User: The target is a ClpX-type ZB domain-containing protein from Bradyrhizobium.

Target sequence: MKLPEIIRAAIQLSQANRTITFDQLNGLIETEKLEPEDIESLFAALRDAGINIVEAMNASPEVACSFCGKREPEILQLIAGAGGFICNECVQLCVGIIATQNPDWLDQHRQFLTTLPLEPKS

Starting minibinder: NFEPTKEERSLIELHLLIAKKNGWSIFRFHYRLKENIRRALGDEDLSDMIRVAQDAFYEMKKRQQ

Co-folded model of the target and the binder:
Amino acid sequence: MKLPEIIRAAIQLSQANRTITFDQLNGLIETEKLEPEDIESLFAALRDAGINIVEAMNASPEVACSFCGKREPEILQLIAGAGGFICNECVQLCVGIIATQNPDWLDQHRQFLTTLPLEPKS
Amino acid sequence: NFEPTKEERSLIELHLLIAKKNGWSIFRFHYRLKENIRRALGDEDLSDMIRVAQDAFYEMKKRQQ
Repeated sequence: MKLPEIIRAAIQLSQANRTITFDQLNGLIETEKLEPEDIESLFAALRDAGINIVEAMNASPEVACSFCGKREPEILQLIAGAGGFICNECVQLCVGIIATQNPDWLDQHRQFLTTLPLEPKS
Repeated sequence: NFEPTKEERSLIELHLLIAKKNGWSIFRFHYRLKENIRRALGDEDLSDMIRVAQDAFYEMKKRQQ
């Protein structure tokens, strides 16, 4: 579909509750590649039509991971910072990124863990 | 000739890994990446960085087929 057709379809899909999810939007574009400008135009058109774009139909403004958007009980723990939150799953991904980009760091990290009083249970 | 900084590359790579793990669509990837880049790096023109990230996203999806 062309962008104007996608916009019309998205508006029609969201008329009942003035809400659309990212998954619903993805269902409109099969395997087409959209440029970043097209995505922004689609978001702007939906907002101009008074349509709320959400990650899930039951999403609330509750405390959630700033990176992946998950909250308890879907994840185990959130860690708070001044500008947001990070969950245990995203911490693990960050460890992977750091270890890949800094080959010696992984051994340092393993050694750090041996200094902690880690117990199999609490 | 756009060259992302180390911090920019790390943010892009993190969001690619999240999108891969969770099966994110391009819309969710774009939304989350843009929001977190803006928070971390400010409201400058982010179009080149987002385009680089989007190209990597589609390359990732192609390899998962």

Advisor: Every structure and every effect on binding described here is computed rather than measured.

User: What does the binder edit R28L do in the first trial?

Advisor: R28, in helix 2, lies against target F22 and forms a salt bridge with target E55. With the edit, predicted affinity is about the same, so the starting sequence remains the working design. Leucine still touches both residues, though the salt bridge goes, as does binder R32's hydrogen bond to the target S66 backbone. Packing may matter more here than charge.

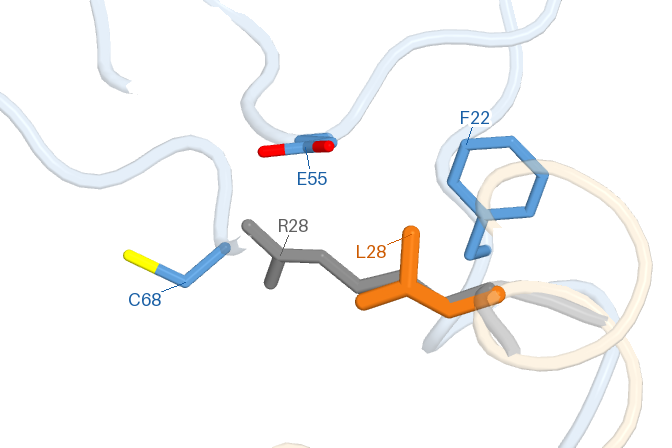
R28L is shown near target F22, E55 and C68, with the old side chain gray, the new one orange and target residues blue. Dashes in these pictures mark polar contacts in a single prediction; some don't hold up in repeat predictions, and the text doesn't count them.

User: What about L11F+S25Y+R32E+R39H?

Advisor: L11 grazes target F67, S25 rests on target N26, R32 bonds to target E55 and S66, and R39 skims target S66 and G83. The set is predicted to destabilize the complex and is dropped. No reliable pose emerges, so repulsion between the new glutamate and target E55 is only one possibility.

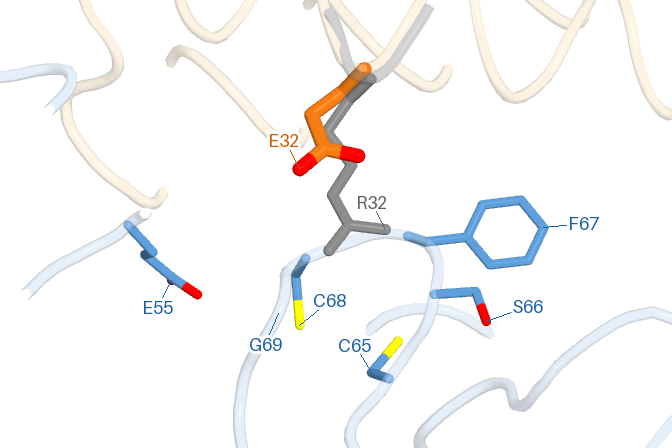
R32E is shown with target E55, S66 and F67.

User: And Y31R?

Advisor: Y31, in helix 2, contacts target F22. The modelled interface holds about level, and tyrosine stays. Arginine also reaches F22, perhaps using its long hydrocarbon stem in place of the ring.

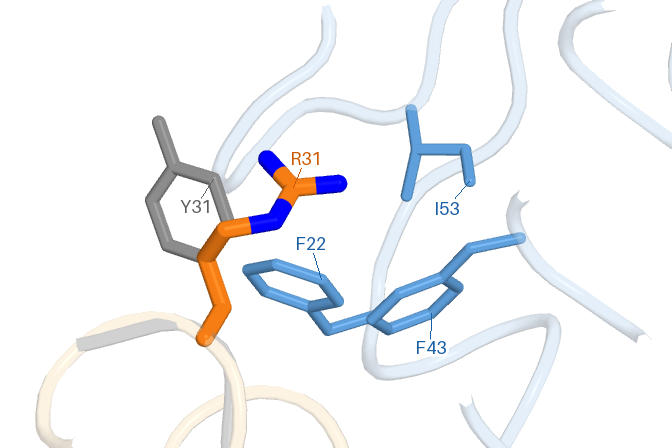
Y31R appears beside target F22, F43 and I53.

User: How does Y31F compare?

Advisor: This removes the hydroxyl from the ring touching target F22. Predicted affinity hardly moves, and the edit is not kept. Phenylalanine preserves that contact, suggesting the hydroxyl adds little, while binder H15 now meets target F67.

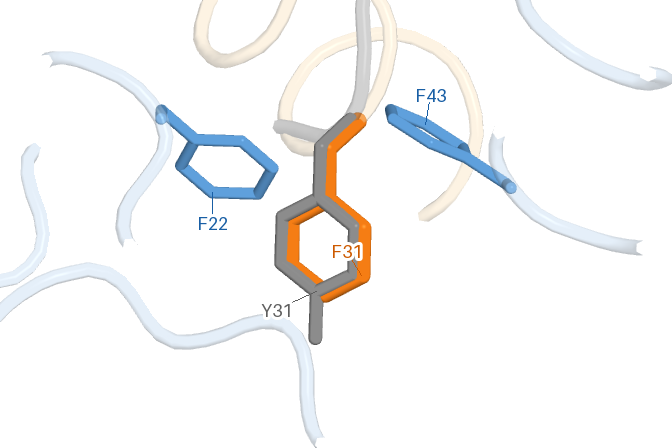
Y31F is drawn with target F22 and F43.

User: What happens with F27E+N36L+R51K+Y58E?

Advisor: F27, in helix 2, sits in a target pocket that includes F22, L25, I29, I39, L42 and F43. N36 and Y58 hydrogen-bond to the target backbone at S66 and L34, respectively, and R51 pairs with target E35 and E37. The modelled interface deteriorates, so the working design stands. The binder cannot be placed with confidence. Burying a charge in that oily pocket is a plausible cause, but this trial does not isolate it.

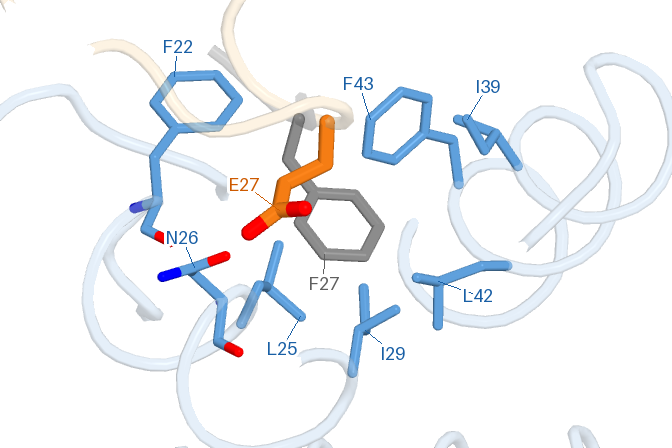
F27E is shown among target F22, L25, I29, I39, L42 and F43.

User: And L14I+R28E+R39Q+Q54E?

Advisor: L14, in helix 1, nestles among target F67, L93, C94 and I97. R28 pairs with target E55, R39 brushes the target, and Q54 hydrogen-bonds to the target L34 backbone. Predicted affinity is essentially unchanged, and none is carried forward. Isoleucine keeps leucine's partners, but the position 54 hydrogen bond and both salt bridges to target E55 vanish, with binder E28 now near that like charge. Those bridges may be dispensable, or other changes may compensate.

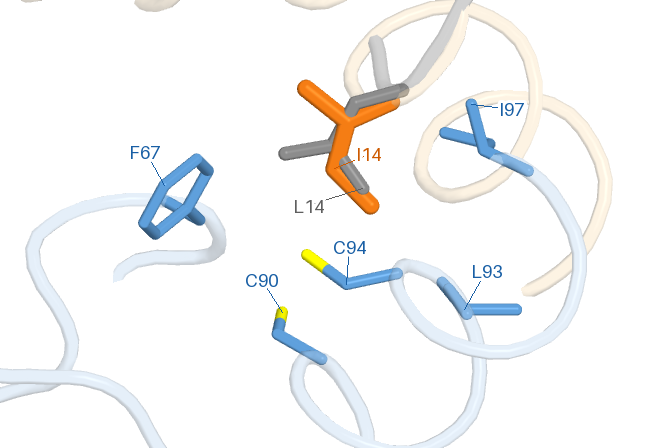
L14I appears with target F67, C90, L93, C94 and I97.

User: What does W24M+F27L+R28L+S47P do?

Advisor: W24, in a loop, leans on target C68, F27 occupies the hydrophobic pocket, R28 meets target F22 and E55, and S47 has no lasting target contact. Together the edits are predicted to stabilize the complex, and all enter the working design. M24 only grazes C68, L27 stays in the pocket without reaching target F22 or L34, L28 keeps its neighbours, and P47 remains off the interface. Binder Y31 gains target F43. Smaller side chains may let helix 2 settle better, though no single edit can take the credit.

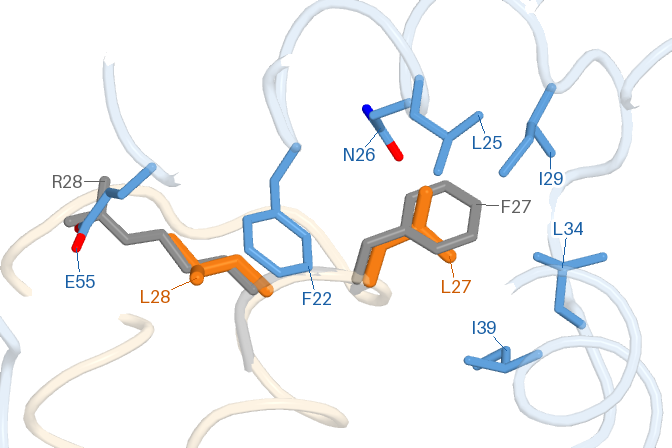
F27L and R28L are shown with target F22, L25, I29, I39 and E55.

User: What about Q54L?

Advisor: Q54, in helix 3, touches target P36 and hydrogen-bonds to the target L34 backbone. Predicted affinity decreases, so glutamine stays. Leucine retains the P36 contact but cannot make the hydrogen bond, probably leaving a backbone polar group less well satisfied.

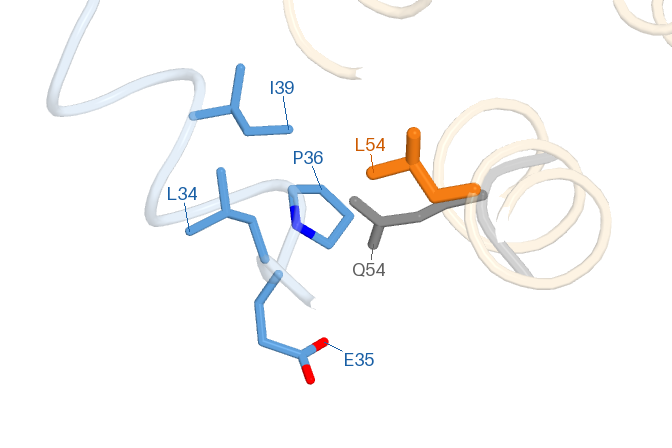
Q54L is drawn beside target L34, E35, P36 and I39.

User: And L27F+L28E+N36F+Q54F?

Advisor: L27 sits in the pocket, L28 touches target F22 and E55, and N36 and Q54 bond to the target backbone. This combination is predicted to destabilize the complex and is set aside. The new rings all find packing partners, but both backbone bonds disappear, along with binder R32's salt bridge to target E55. Extra nonpolar contact may not repay those polar losses.

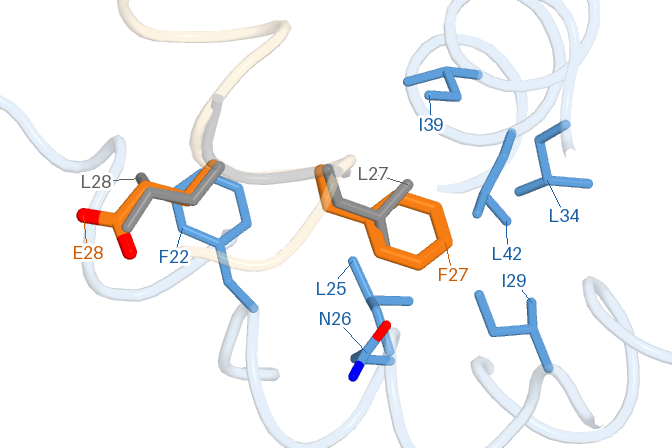
L27F and L28E appear with target F22, L25, I29, L34 and I39.

User: How does L17F+N22S+I26L+L28I fare?

Advisor: L17 lies on target L93 and I97, N22 hydrogen-bonds to target K70, I26 skims target N26 and I39, and L28 contacts target F22 and E55. Predicted affinity decreases sharply, and the edits are discarded. With no dependable pose, contacts cannot explain the drop.

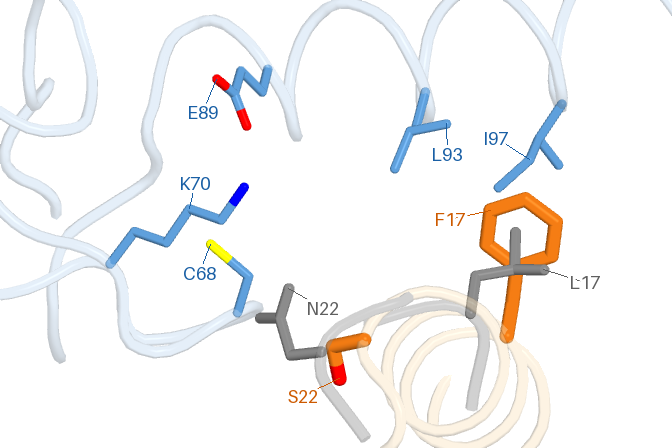
L17F and N22S are shown near target C68, K70, E89, L93 and I97.

User: What about R32K+K34Y+N36D+R51K?

Advisor: R32 forms a salt bridge with target E55, K34 with target E40, and R51 with target E35 and E37, while N36 bonds to the target S66 backbone. The modelled interface deteriorates badly, leaving the working design as it is. The new pose is uncertain, but a less positive binder may suit these acidic patches poorly.

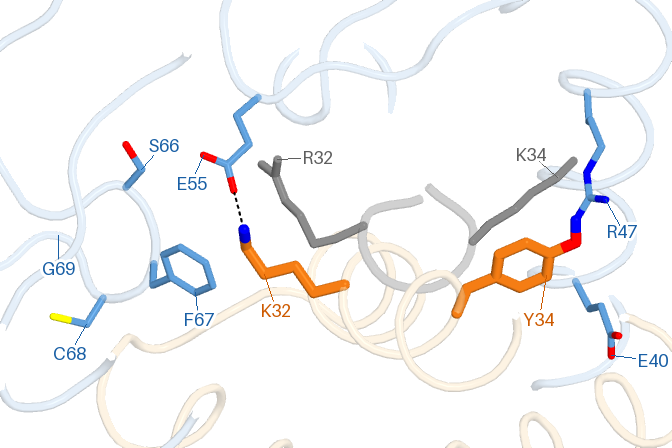
R32K and K34Y are drawn with target E40, E55, S66 and F67.

User: And I50V?

Advisor: I50, in helix 3, rests against target P36. The edit leaves predicted affinity about where it is, and isoleucine is retained. Valine still reaches the proline, so the extra carbon seems to matter little.

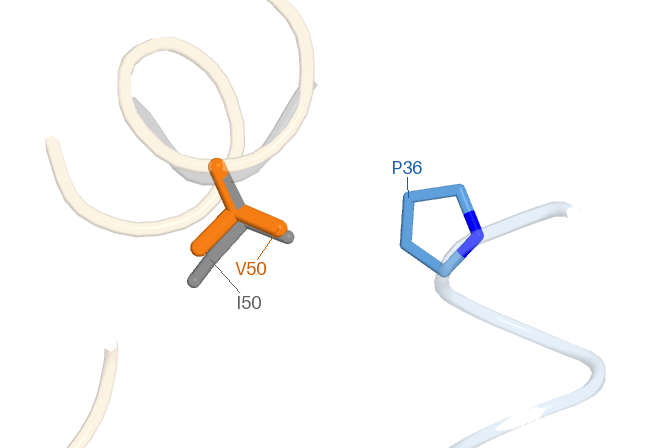
I50V appears next to target P36.

User: What does K34L do?

Advisor: K34, in helix 2, lies along target E40 and forms a salt bridge with it. The edit is predicted to destabilize the complex and is not adopted. Leucine makes only glancing contact with target E40 and F43, and binder Y58 loses its hydrogen bond to the target backbone. The missing charge pair is a likely cause.

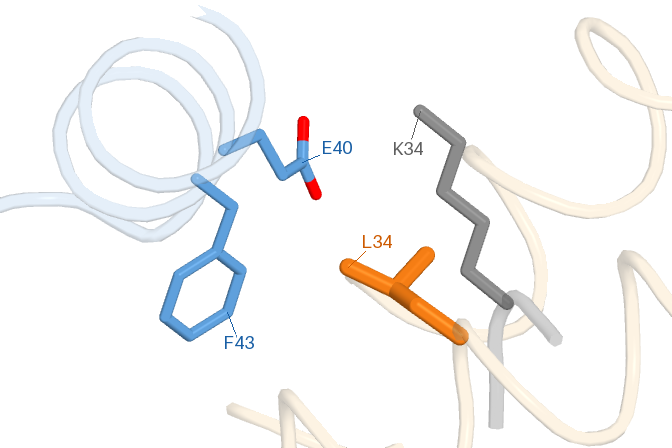
K34L is shown with target E40 and F43.

User: And I26K+L27D+R51H+Q54A?

Advisor: I26 brushes target N26 and I39, L27 fills the pocket, R51 pairs with target E35 and E37, and Q54 bonds to target L34. There is a large decrease in predicted affinity, so none is kept. No trustworthy pose results. As in the trial containing F27E, an acid in the hydrophobic pocket is suspect, though the other edits could contribute.

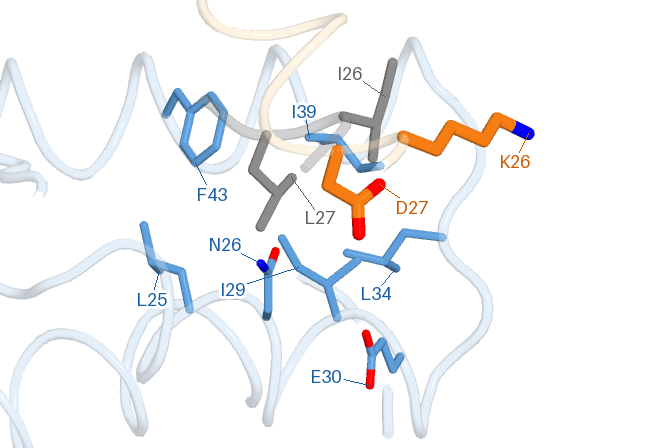
L27D and I26K appear among target L25, N26, I29, I39 and F43.

User: What happens with I18L?

Advisor: I18, in helix 1, contacts target F67, C68 and C90. The modelled interface deteriorates, and isoleucine stays. Leucine keeps those partners and adds target L93, so the contacts do not explain the result. Isoleucine's branching may simply fit better.

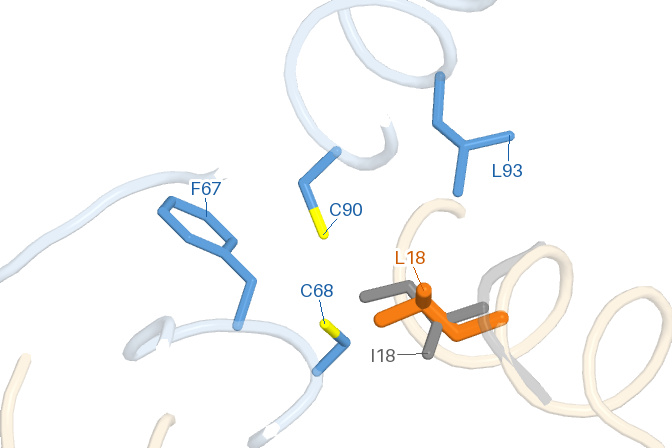
I18L is drawn against target F67, C68, C90 and L93.

User: What about Q54N?

Advisor: Q54 holds the target L34 backbone by a hydrogen bond and touches target P36. Predicted affinity increases greatly, and N54 joins the working design. Asparagine keeps both interactions, while binder R51 comes off P36. The contacts alone do not account for so large a gain, but a shorter amide may make the same bond with less strain or less loss of flexibility.

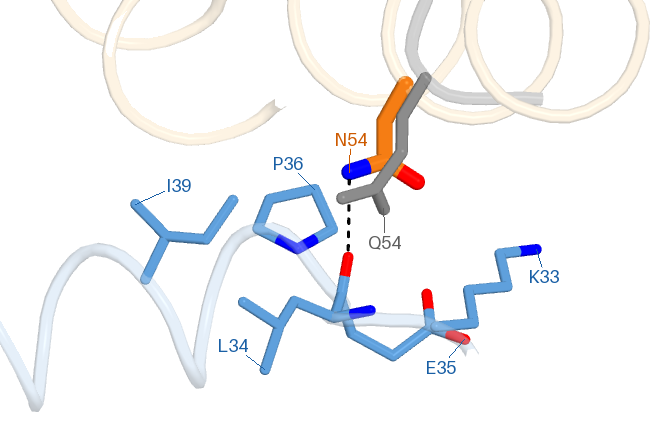
Q54N is shown beside target K33, L34, E35 and P36.

User: And H30M?

Advisor: H30, in helix 2, sits against target P36, I39 and E40, hydrogen-bonding to the glutamate. The edit is predicted to destabilize the complex severely, so histidine remains. Methionine touches only I39, suggesting that this site needs both the compact ring and its polar bond.

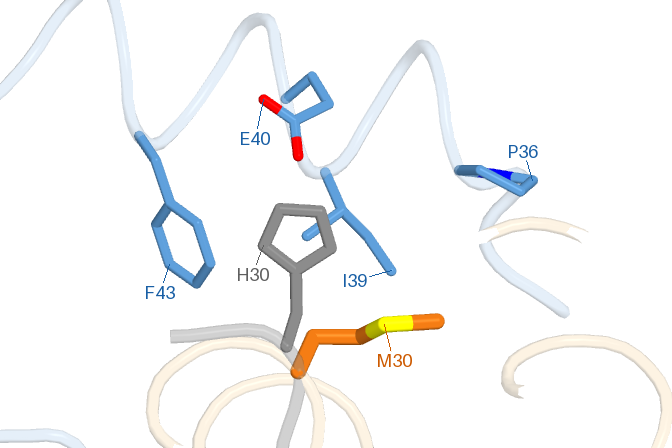
H30M appears with target P36, I39, E40 and F43.

User: What does Y31R do in the current working design?

Advisor: Y31 now touches target F43 as well as F22. The modelled interface improves, and the edit is kept. Arginine contacts both rings, while binder M24 settles on target C68 and binder L27 trades target N26 for F22. A cation–π interaction may help. Since the same edit is neutral in the starting design, its benefit probably depends on the intervening edits bringing F43 within reach.

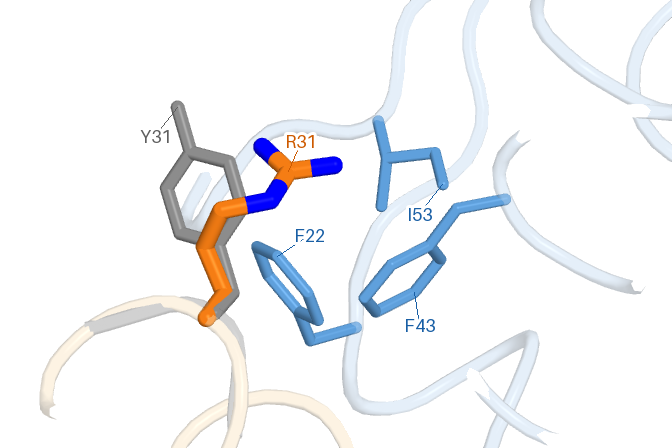
Y31R is shown near target F22, F43 and I53.

User: Which design is best overall?

Advisor: It carries W24M+F27L+R28L+Y31R+S47P+Q54N, with a confidently modelled interface and predicted affinity far above the start.

Final sequence: NFEPTKEERSLIELHLLIAKKNGMSILLFHRRLKENIRRALGDEDLPDMIRVANDAFYEMKKRQQ

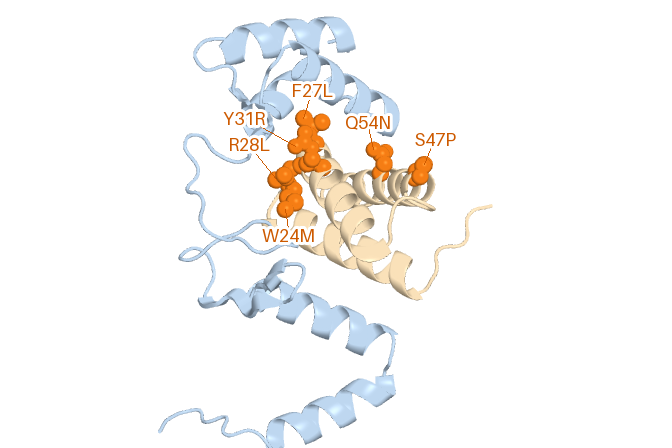
The whole final complex is shown with the target pale blue, the binder pale orange and side chains that differ from the start as orange spheres.

User: What does this target want from a binder?

Advisor: The predictions favor two hydrophobic anchors. Binder L14, L17 and I18 cover the target patch around F67, C90, L93 and I97, with isoleucine preferred to leucine at 18. Binder L27 occupies the pocket lined by target L25, I29, I39, L42 and F43, supported by binder L28 and R31 against target F22.

Around these, they favor well-fitted polar groups: binder H30 and K34 facing target E40, and a short amide, N54, bonding to the target L34 backbone. Binder position 28 does not appear to need a charge, and position 50 tolerates valine.

They argue against replacing binder H30, K34 or the position 54 amide with nonpolar side chains. Less certainly, because the evidence comes from combined edits, they also disfavor an acid at binder position 27 and charge reversal at R32.